Student: The target is a PqqD family protein from unclassified Raineyella, possibly just one domain of it: MTTTQPRRVTRVEPVDRLELDDGVLLLYDRTVIRLTDLGRAVVEMCEQPLTEAEIAERLAAEFGEPPEGGLLEATHRLVEDLLSGDVLRRAEGRR

The starting nanobody, numbered sequentially, is: QVQLQESGGGTVQPGGSLKLSCSAAPELAPILVVMGWFRQAPGQEREFVAGIDWGIGTTYYADSVKGRFTISRDNAMNAVYLQMNSVKAEDTAVYYCAAHALLRDPSRPRNYRYWGQGTQVTVSS

Backbone model:
């Protein structure tokens, strides 16, 4: 029995990282990338593959849900930006 | 949906001043790490003007505008500003606000995912 997995993302492992008061610096072979604290949190949780829905839930748990919404929309945009920047990658399907 | 909105463009005399504003939608602002300004004159490629790191406030300027333009931020308004002083004819262009959730090389347009519609600045006597 196989299941079609929702689109999951996992982090591209950096060579090193430096925590900052309001974010993180990630070192890759040819570049240094600065992220906000929200970006840091996504990279940390995506040690394991997660769906966007799971990421949004964990961000809301860690940072709170804004009274008028918007964090879930920001989660989607942040994940897409991290994918385009090669900080996240799509997890492959079944093994 | 409008993600970045520029304002403040117009006509200014050489040597004069103008202030541009760019606001980020509230749902976008929490993820942004960099905002900046690019400009494009007719027949030219879009060029970097200035950028600012939201978190630590570091500013970046193209050599052509250093000492004349100042970028600043207002976190309460989710906005950045470009104060243009001592303007020259060669500053005439459409100015675009840009933003991204990753800071890499702020001078490269391809490193920005979010863009405004542009505001015209015309320097003329």
């Amino acid at each position: 029995m196989t299941t079609t997995q929702p689109r999951r993302v996992t982090r591209v492992e950096p060579v090193d990282r430096l925590e900052l008061d309001d974010g993180v610096l990630l070192l890759y072979d040819r570049t240094v990338i600065r992220l906000t604290d929200l970006g840091r949190a996504v990279v940390e949780m995506c040690e394991q593959p997660l769906t966007e829905a799971e990421i949004a839930e964990r961000l809301a748990a860690e940072f709170g849900e804004p009274p008028e919404g918007g964090l879930l929309e920001a989660t989607h945009r942040l994940v897409e930006d991290l994918l385009s920047g090669d900080v996240l990658r799509r997890a492959e399907g079944r093994r | 949906q409008v993600q970045l909105q520029e304002s403040g463009g117009g006509t200014v005399q050489p040597g004069g001043s103008l202030k541009l504003s760019c606001s980020a939608a509230p749902e976008l602002a929490p993820i942004l790490v960099v905002m900046g300004w690019f400009r494009q004159a007719p027949g030219q490629e879009r060029e970097f003007v200035a950028g600012i790191d939201w978190g630590i406030g570091t500013t970046y300027y193209a050599d052509s505008v250093k000492g004349r333009f100042t970028i600043s931020r207002d976190n309460a308004m989710n906005a950045v500003y470009l104060q243009m002083n001592s303007v020259k004819a060669e500053d005439t262009a459409v100015y675009y606000c840009a933003a991204h959730a990753l800071l890499r090389d702020p001078s490269r347009p391809r490193n920005y995912r979010y863009w405004g519609q542009g505001t015209q600045v015309t320097v003329s006597s």

Tutor: All structures here are computed models, so every binding outcome is a prediction rather than a measurement.

Student: What does L28F/P30F do in the first round?

Tutor: It ranks far lower than the start. In the binder's CDR1, Leu28 only grazes target Arg77, and Pro30 target Leu38. The variant has no reliable pose. Two aromatic rings may crowd this edge, or losing proline may loosen the loop.

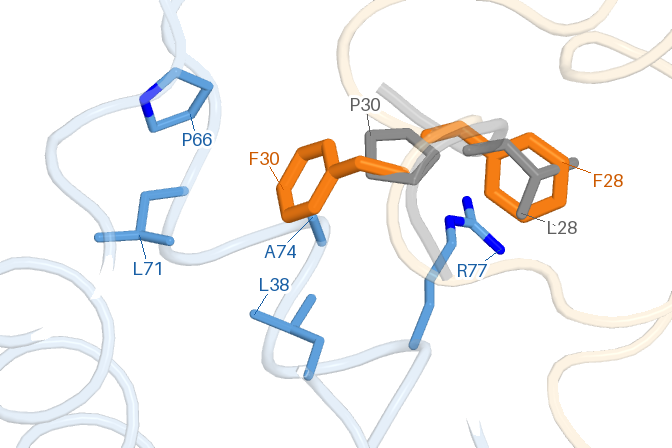
L28F/P30F near target Leu38, Ala74 and Arg77, with old side chains gray, new ones orange and target residues blue. Here and below, any dashes link polar atoms that lie close in one sampled model; a bond that most other predictions lack is treated as absent in the text.

Student: And R104V, in CDR3?

Tutor: That is expected to reduce affinity. Binder Arg104 lies against target Ile33 and Gly85 and hydrogen-bonds to the Gly85 backbone. Valine is short and has no side-chain donor, which may be why the model finds no convincing placement.

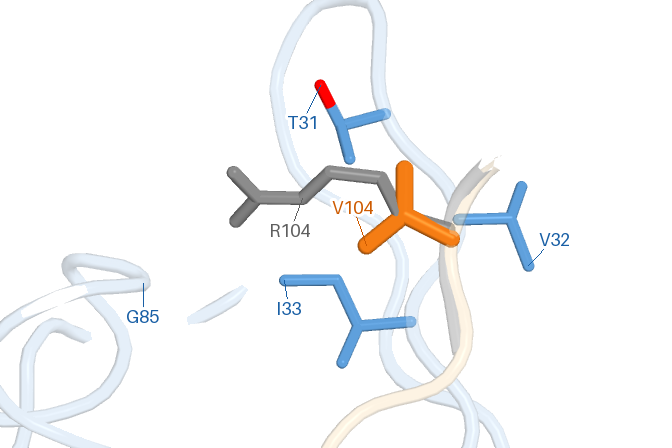
R104V beside target Ile33 and Gly85.

Student: What about V34F?

Tutor: The modelled interface deteriorates sharply, leaving the pose uncertain. Binder Val34 in CDR1 has no lasting target contact, so lost contacts don't explain this. A bulky ring might disturb the nanobody's own packing.

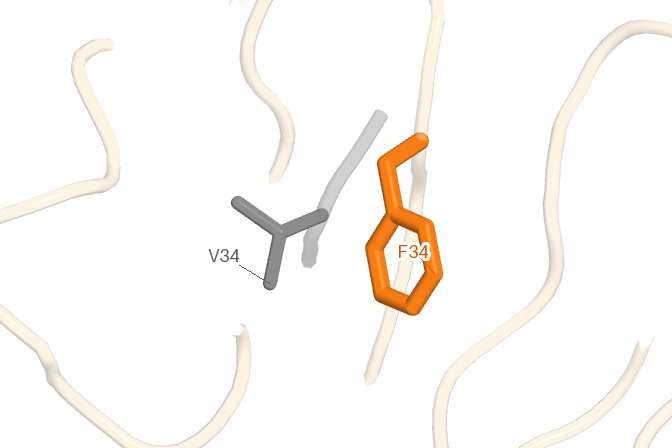
V34F, with no target residue close enough to draw.

Student: How does L103I fare?

Tutor: It ranks much worse, with no dependable pose. Leu103 in CDR3 rests on Arg34 of a target strand, and their backbones share a hydrogen bond. Isoleucine is equally hydrophobic, but branching nearer the backbone may spoil that close fit.

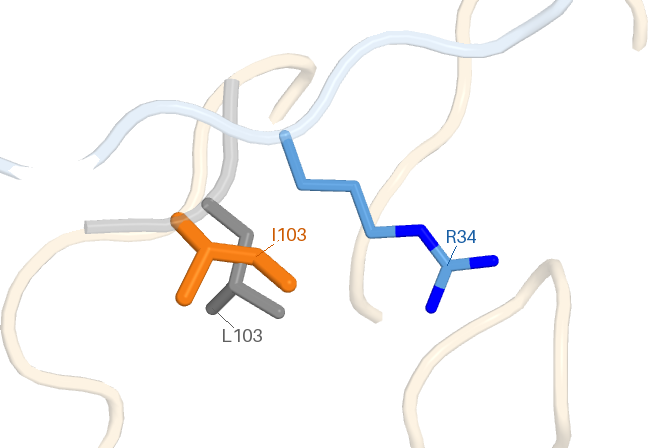
L103I next to target Arg34.

Student: What happens with V33Y?

Tutor: It is expected to be a weaker binder. Val33 in CDR1 sits against target Arg34 and Thr36. Tyrosine yields no trustworthy pose, suggesting too little room for a large ring.

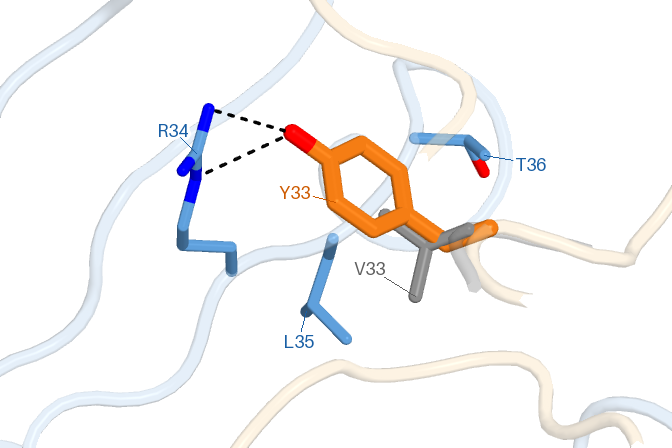
V33Y by target Arg34, Leu35 and Thr36.

Student: And L102R/R113K, both in CDR3?

Tutor: The pair ranks far lower and has no clear binding position. Binder Leu102 nestles among target Ile33, Leu35, Asp81, Leu82 and Val87, while binder Arg113 forms salt bridges with target Glu80 and Asp81. Putting a charge in that mostly hydrophobic patch is probably costly, though lysine may also bridge the acids less well.

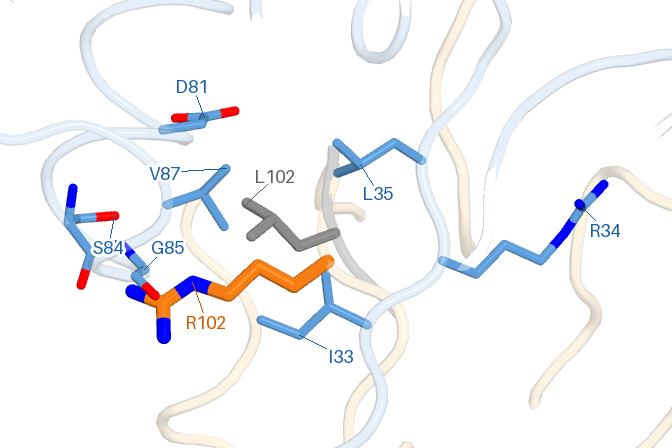
L102R laid onto the earlier pose, near target Ile33, Leu35, Asp81 and Val87.

Student: What comes of L32F/S107G?

Tutor: These are expected to enhance affinity greatly, and the variant replaces the start as the current lead. Binder residue 32 in CDR1 just brushes target Thr36 before and after, and residue 107 in CDR3 makes no stable contact either way. Elsewhere, binder Leu28 now packs against target Arg77, and binder Arg113 against target Ser84. The loops may settle differently, but neither mutation can be credited alone.

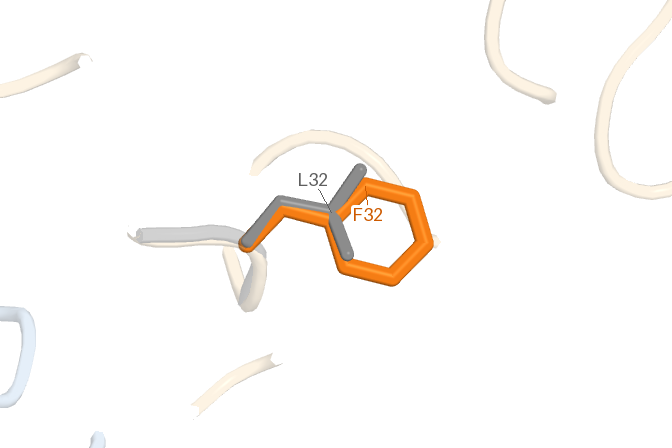
L32F, with no target residue within drawing range.

Student: What does L28F do by itself on this lead?

Tutor: It ranks far worse. Binder Leu28 now leans on Arg77 of a target helix, and phenylalanine leaves the pose unresolved. This mutation is damaging even with Pro30 intact, perhaps because a flat, rigid ring fits poorly there.

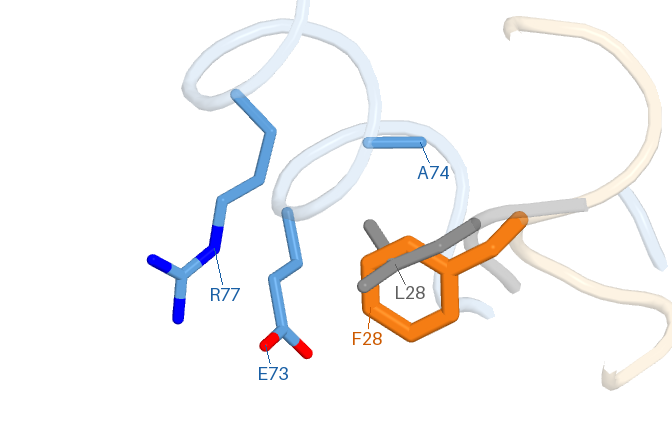
L28F near target Glu73, Ala74 and Arg77.

Student: And P30S/R104T?

Tutor: The modelled interface deteriorates badly, and no reliable pose emerges. Binder Pro30 lightly touches target Thr36 and Leu38, while binder Arg104 contacts target Ile33 and bonds to the Gly85 backbone. Serine may relax CDR1, and threonine, like valine, may lack arginine's reach. Their effects can't be separated.

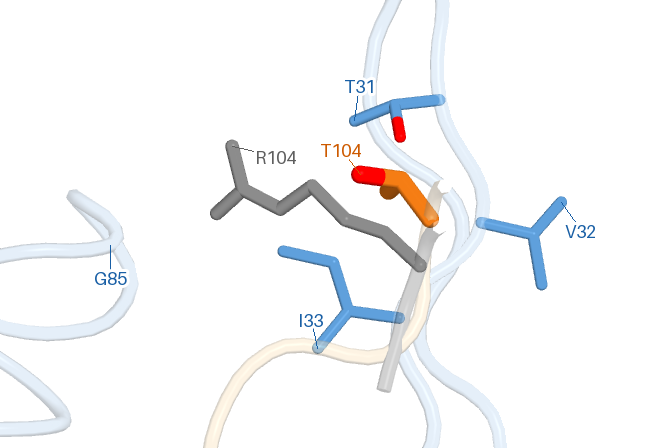
R104T laid onto the earlier pose, beside target Ile33 and Gly85.

Student: How about W54L, in CDR2?

Tutor: It ranks higher and becomes the current lead, keeping L32F/S107G. Neither tryptophan nor leucine contacts the target consistently, and binder Tyr114 even loses its packing against target Arg77. The contacts don't explain the gain.

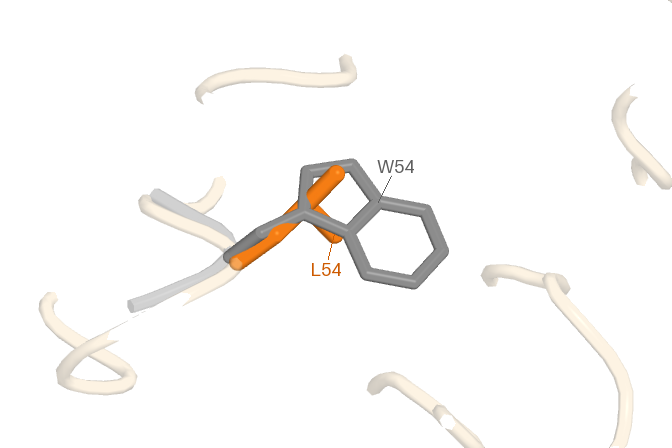
W54L, with no target residue near enough to show.

Student: What does I31G/F32L do?

Tutor: It is expected to be a much weaker binder. Ile31 in CDR1 packs against target Arg77 and Leu78, whereas glycine only skims target Thr36 and Leu38. Binder residue 32 still grazes Thr36. Binder Leu28 loses Arg77, although binder Leu102 gains target Gly85 and Val87. Removing a hydrophobic side chain plausibly hurts, but undoing L32F could matter too.

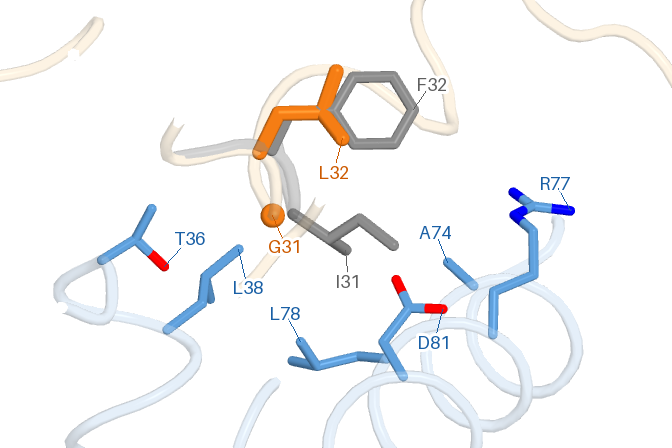
I31G/F32L near target Thr36, Leu38, Arg77 and Leu78.

Student: And I31N/L102I?

Tutor: That ranks below the current lead. Binder Asn31 keeps target Leu78 but loses Arg77. Binder Ile102 retains target Ile33, Leu35 and Leu82, trading Asp81 for Gly85. A polar amide may suit the helix surface poorly, or isoleucine's shape may be responsible.

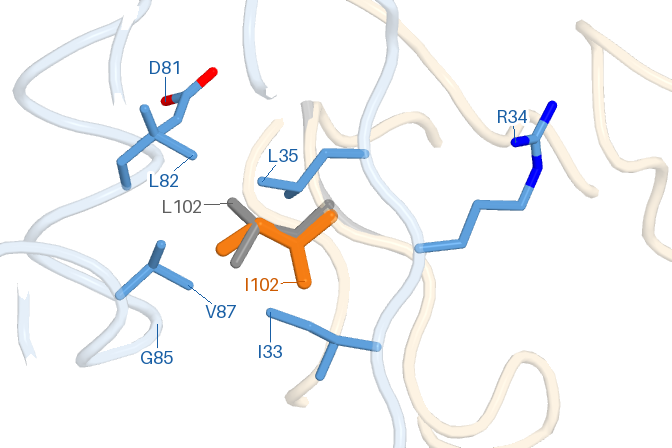
L102I among target Ile33, Leu35, Asp81, Leu82 and Gly85.

Student: What about D53S/L103R?

Tutor: Together they are expected to reduce affinity sharply, and the pose becomes uncertain. Both original residues engage target Arg34, with Asp53 in CDR2 forming a salt bridge and binder Leu103 supplying packing and a backbone bond. Removing a negative charge and adding a positive one beside that arginine is probably unfavorable.

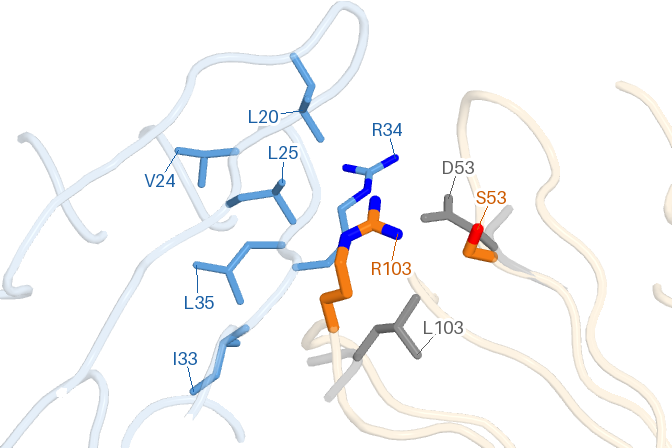
D53S/L103R laid onto the earlier pose, near target Ile33, Arg34 and Leu35.

Student: How does I31P turn out?

Tutor: It ranks far lower, without a credible pose. Proline probably can't reproduce binder Ile31's packing on target Arg77 and Leu78, and it constrains the backbone. All three variants replacing Ile31 fall behind, though only this one isolates the position.

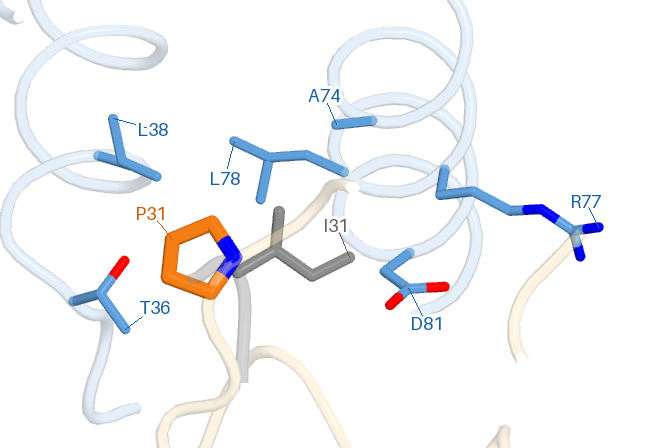
I31P laid onto the earlier pose, by target Arg77 and Leu78.

Student: And H100S/L102I?

Tutor: The modelled interface deteriorates. His100 in CDR3 lies against target Asp81, which serine hardly reaches. Binder Ile102 also loses Asp81 while keeping its hydrophobic partners. Binder Ala101 gains a backbone hydrogen bond to Asp81, Arg113 packs on target Glu80, and Tyr114 bonds to the backbone of target Arg77, apparently without compensating. Both L102I variants rank worse, but each carries another mutation.

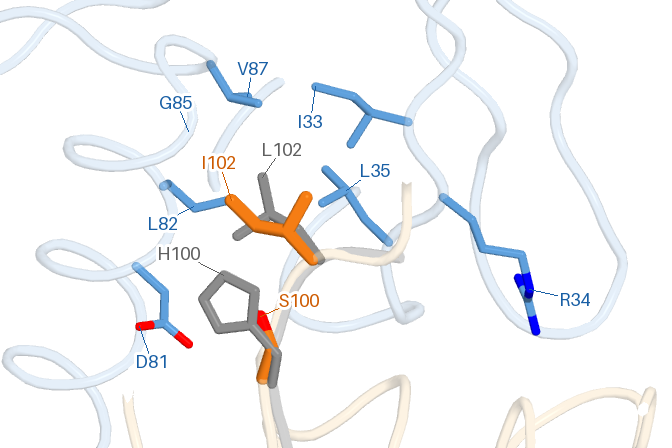
H100S/L102I near target Ile33, Leu35, Asp81 and Leu82.

Student: What does D53T do?

Tutor: It is expected to be a far weaker binder. The salt bridge from binder Asp53 to target Arg34 gives way to a glancing contact, and a new backbone hydrogen bond from binder Ile56 to target Asp22 doesn't make up for it. This single change suggests that the negative charge matters.

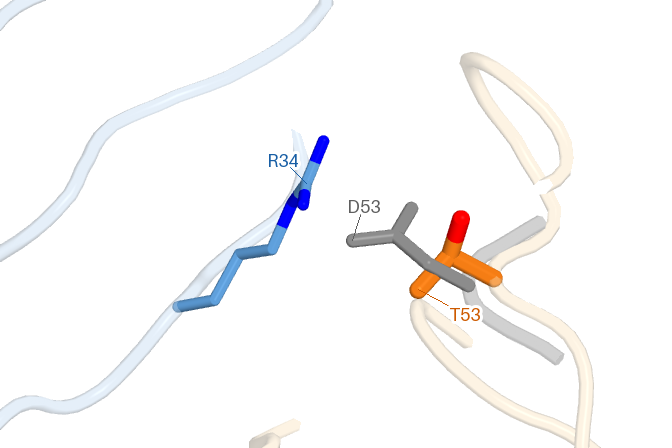
D53T beside target Arg34.

Student: Which design is best overall, and what does this target want?

Tutor: The best carries L32F/S107G/W54L, ranks far above the start and has a confidently predicted interface: QVQLQESGGGTVQPGGSLKLSCSAAPELAPIFVVMGWFRQAPGQEREFVAGIDLGIGTTYYADSVKGRFTISRDNAMNAVYLQMNSVKAEDTAVYYCAAHALLRDPGRPRNYRYWGQGTQVTVSS

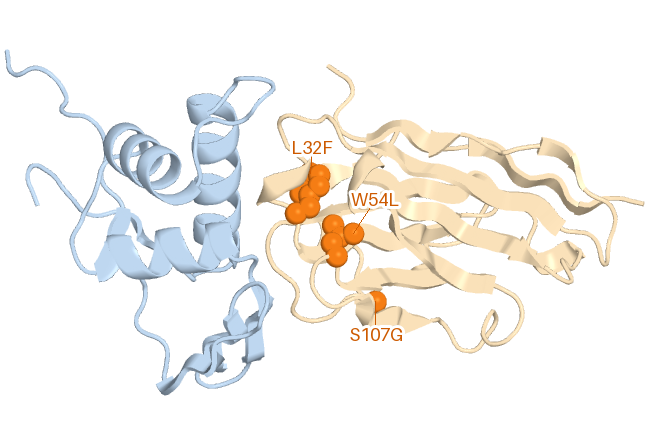
The final complex, with the target pale blue, the binder pale orange and side chains that differ from the start as orange spheres.

Along the target's strand, the predictions favor binder Asp53 pairing with target Arg34, binder Leu103 lying against that arginine with a backbone bond, and a compact Val33 beside it. They favor a long arginine at binder position 104 against target Ile33, and leucine at 102 in the patch formed by target Ile33, Leu35 and Leu82.

On the target's helix, they favor the binder's aliphatic Leu28 and Ile31 against Arg77, with Ile31 also covering Leu78. Target Asp81 is met by packing from binder His100 and Ala101, a salt bridge from Arg113 and a hydrogen bond from Tyr114, though none of these is tested alone.

The predictions disfavor aromatic rings at binder positions 28, 33 and 34, proline at 31, isoleucine at 103, short side chains at 104 and loss of the charge at 53. Positive charge at 102 or 103 is also suspect. The predicted gains come from keeping these anchors and changing loop residues that make little or no contact with the target.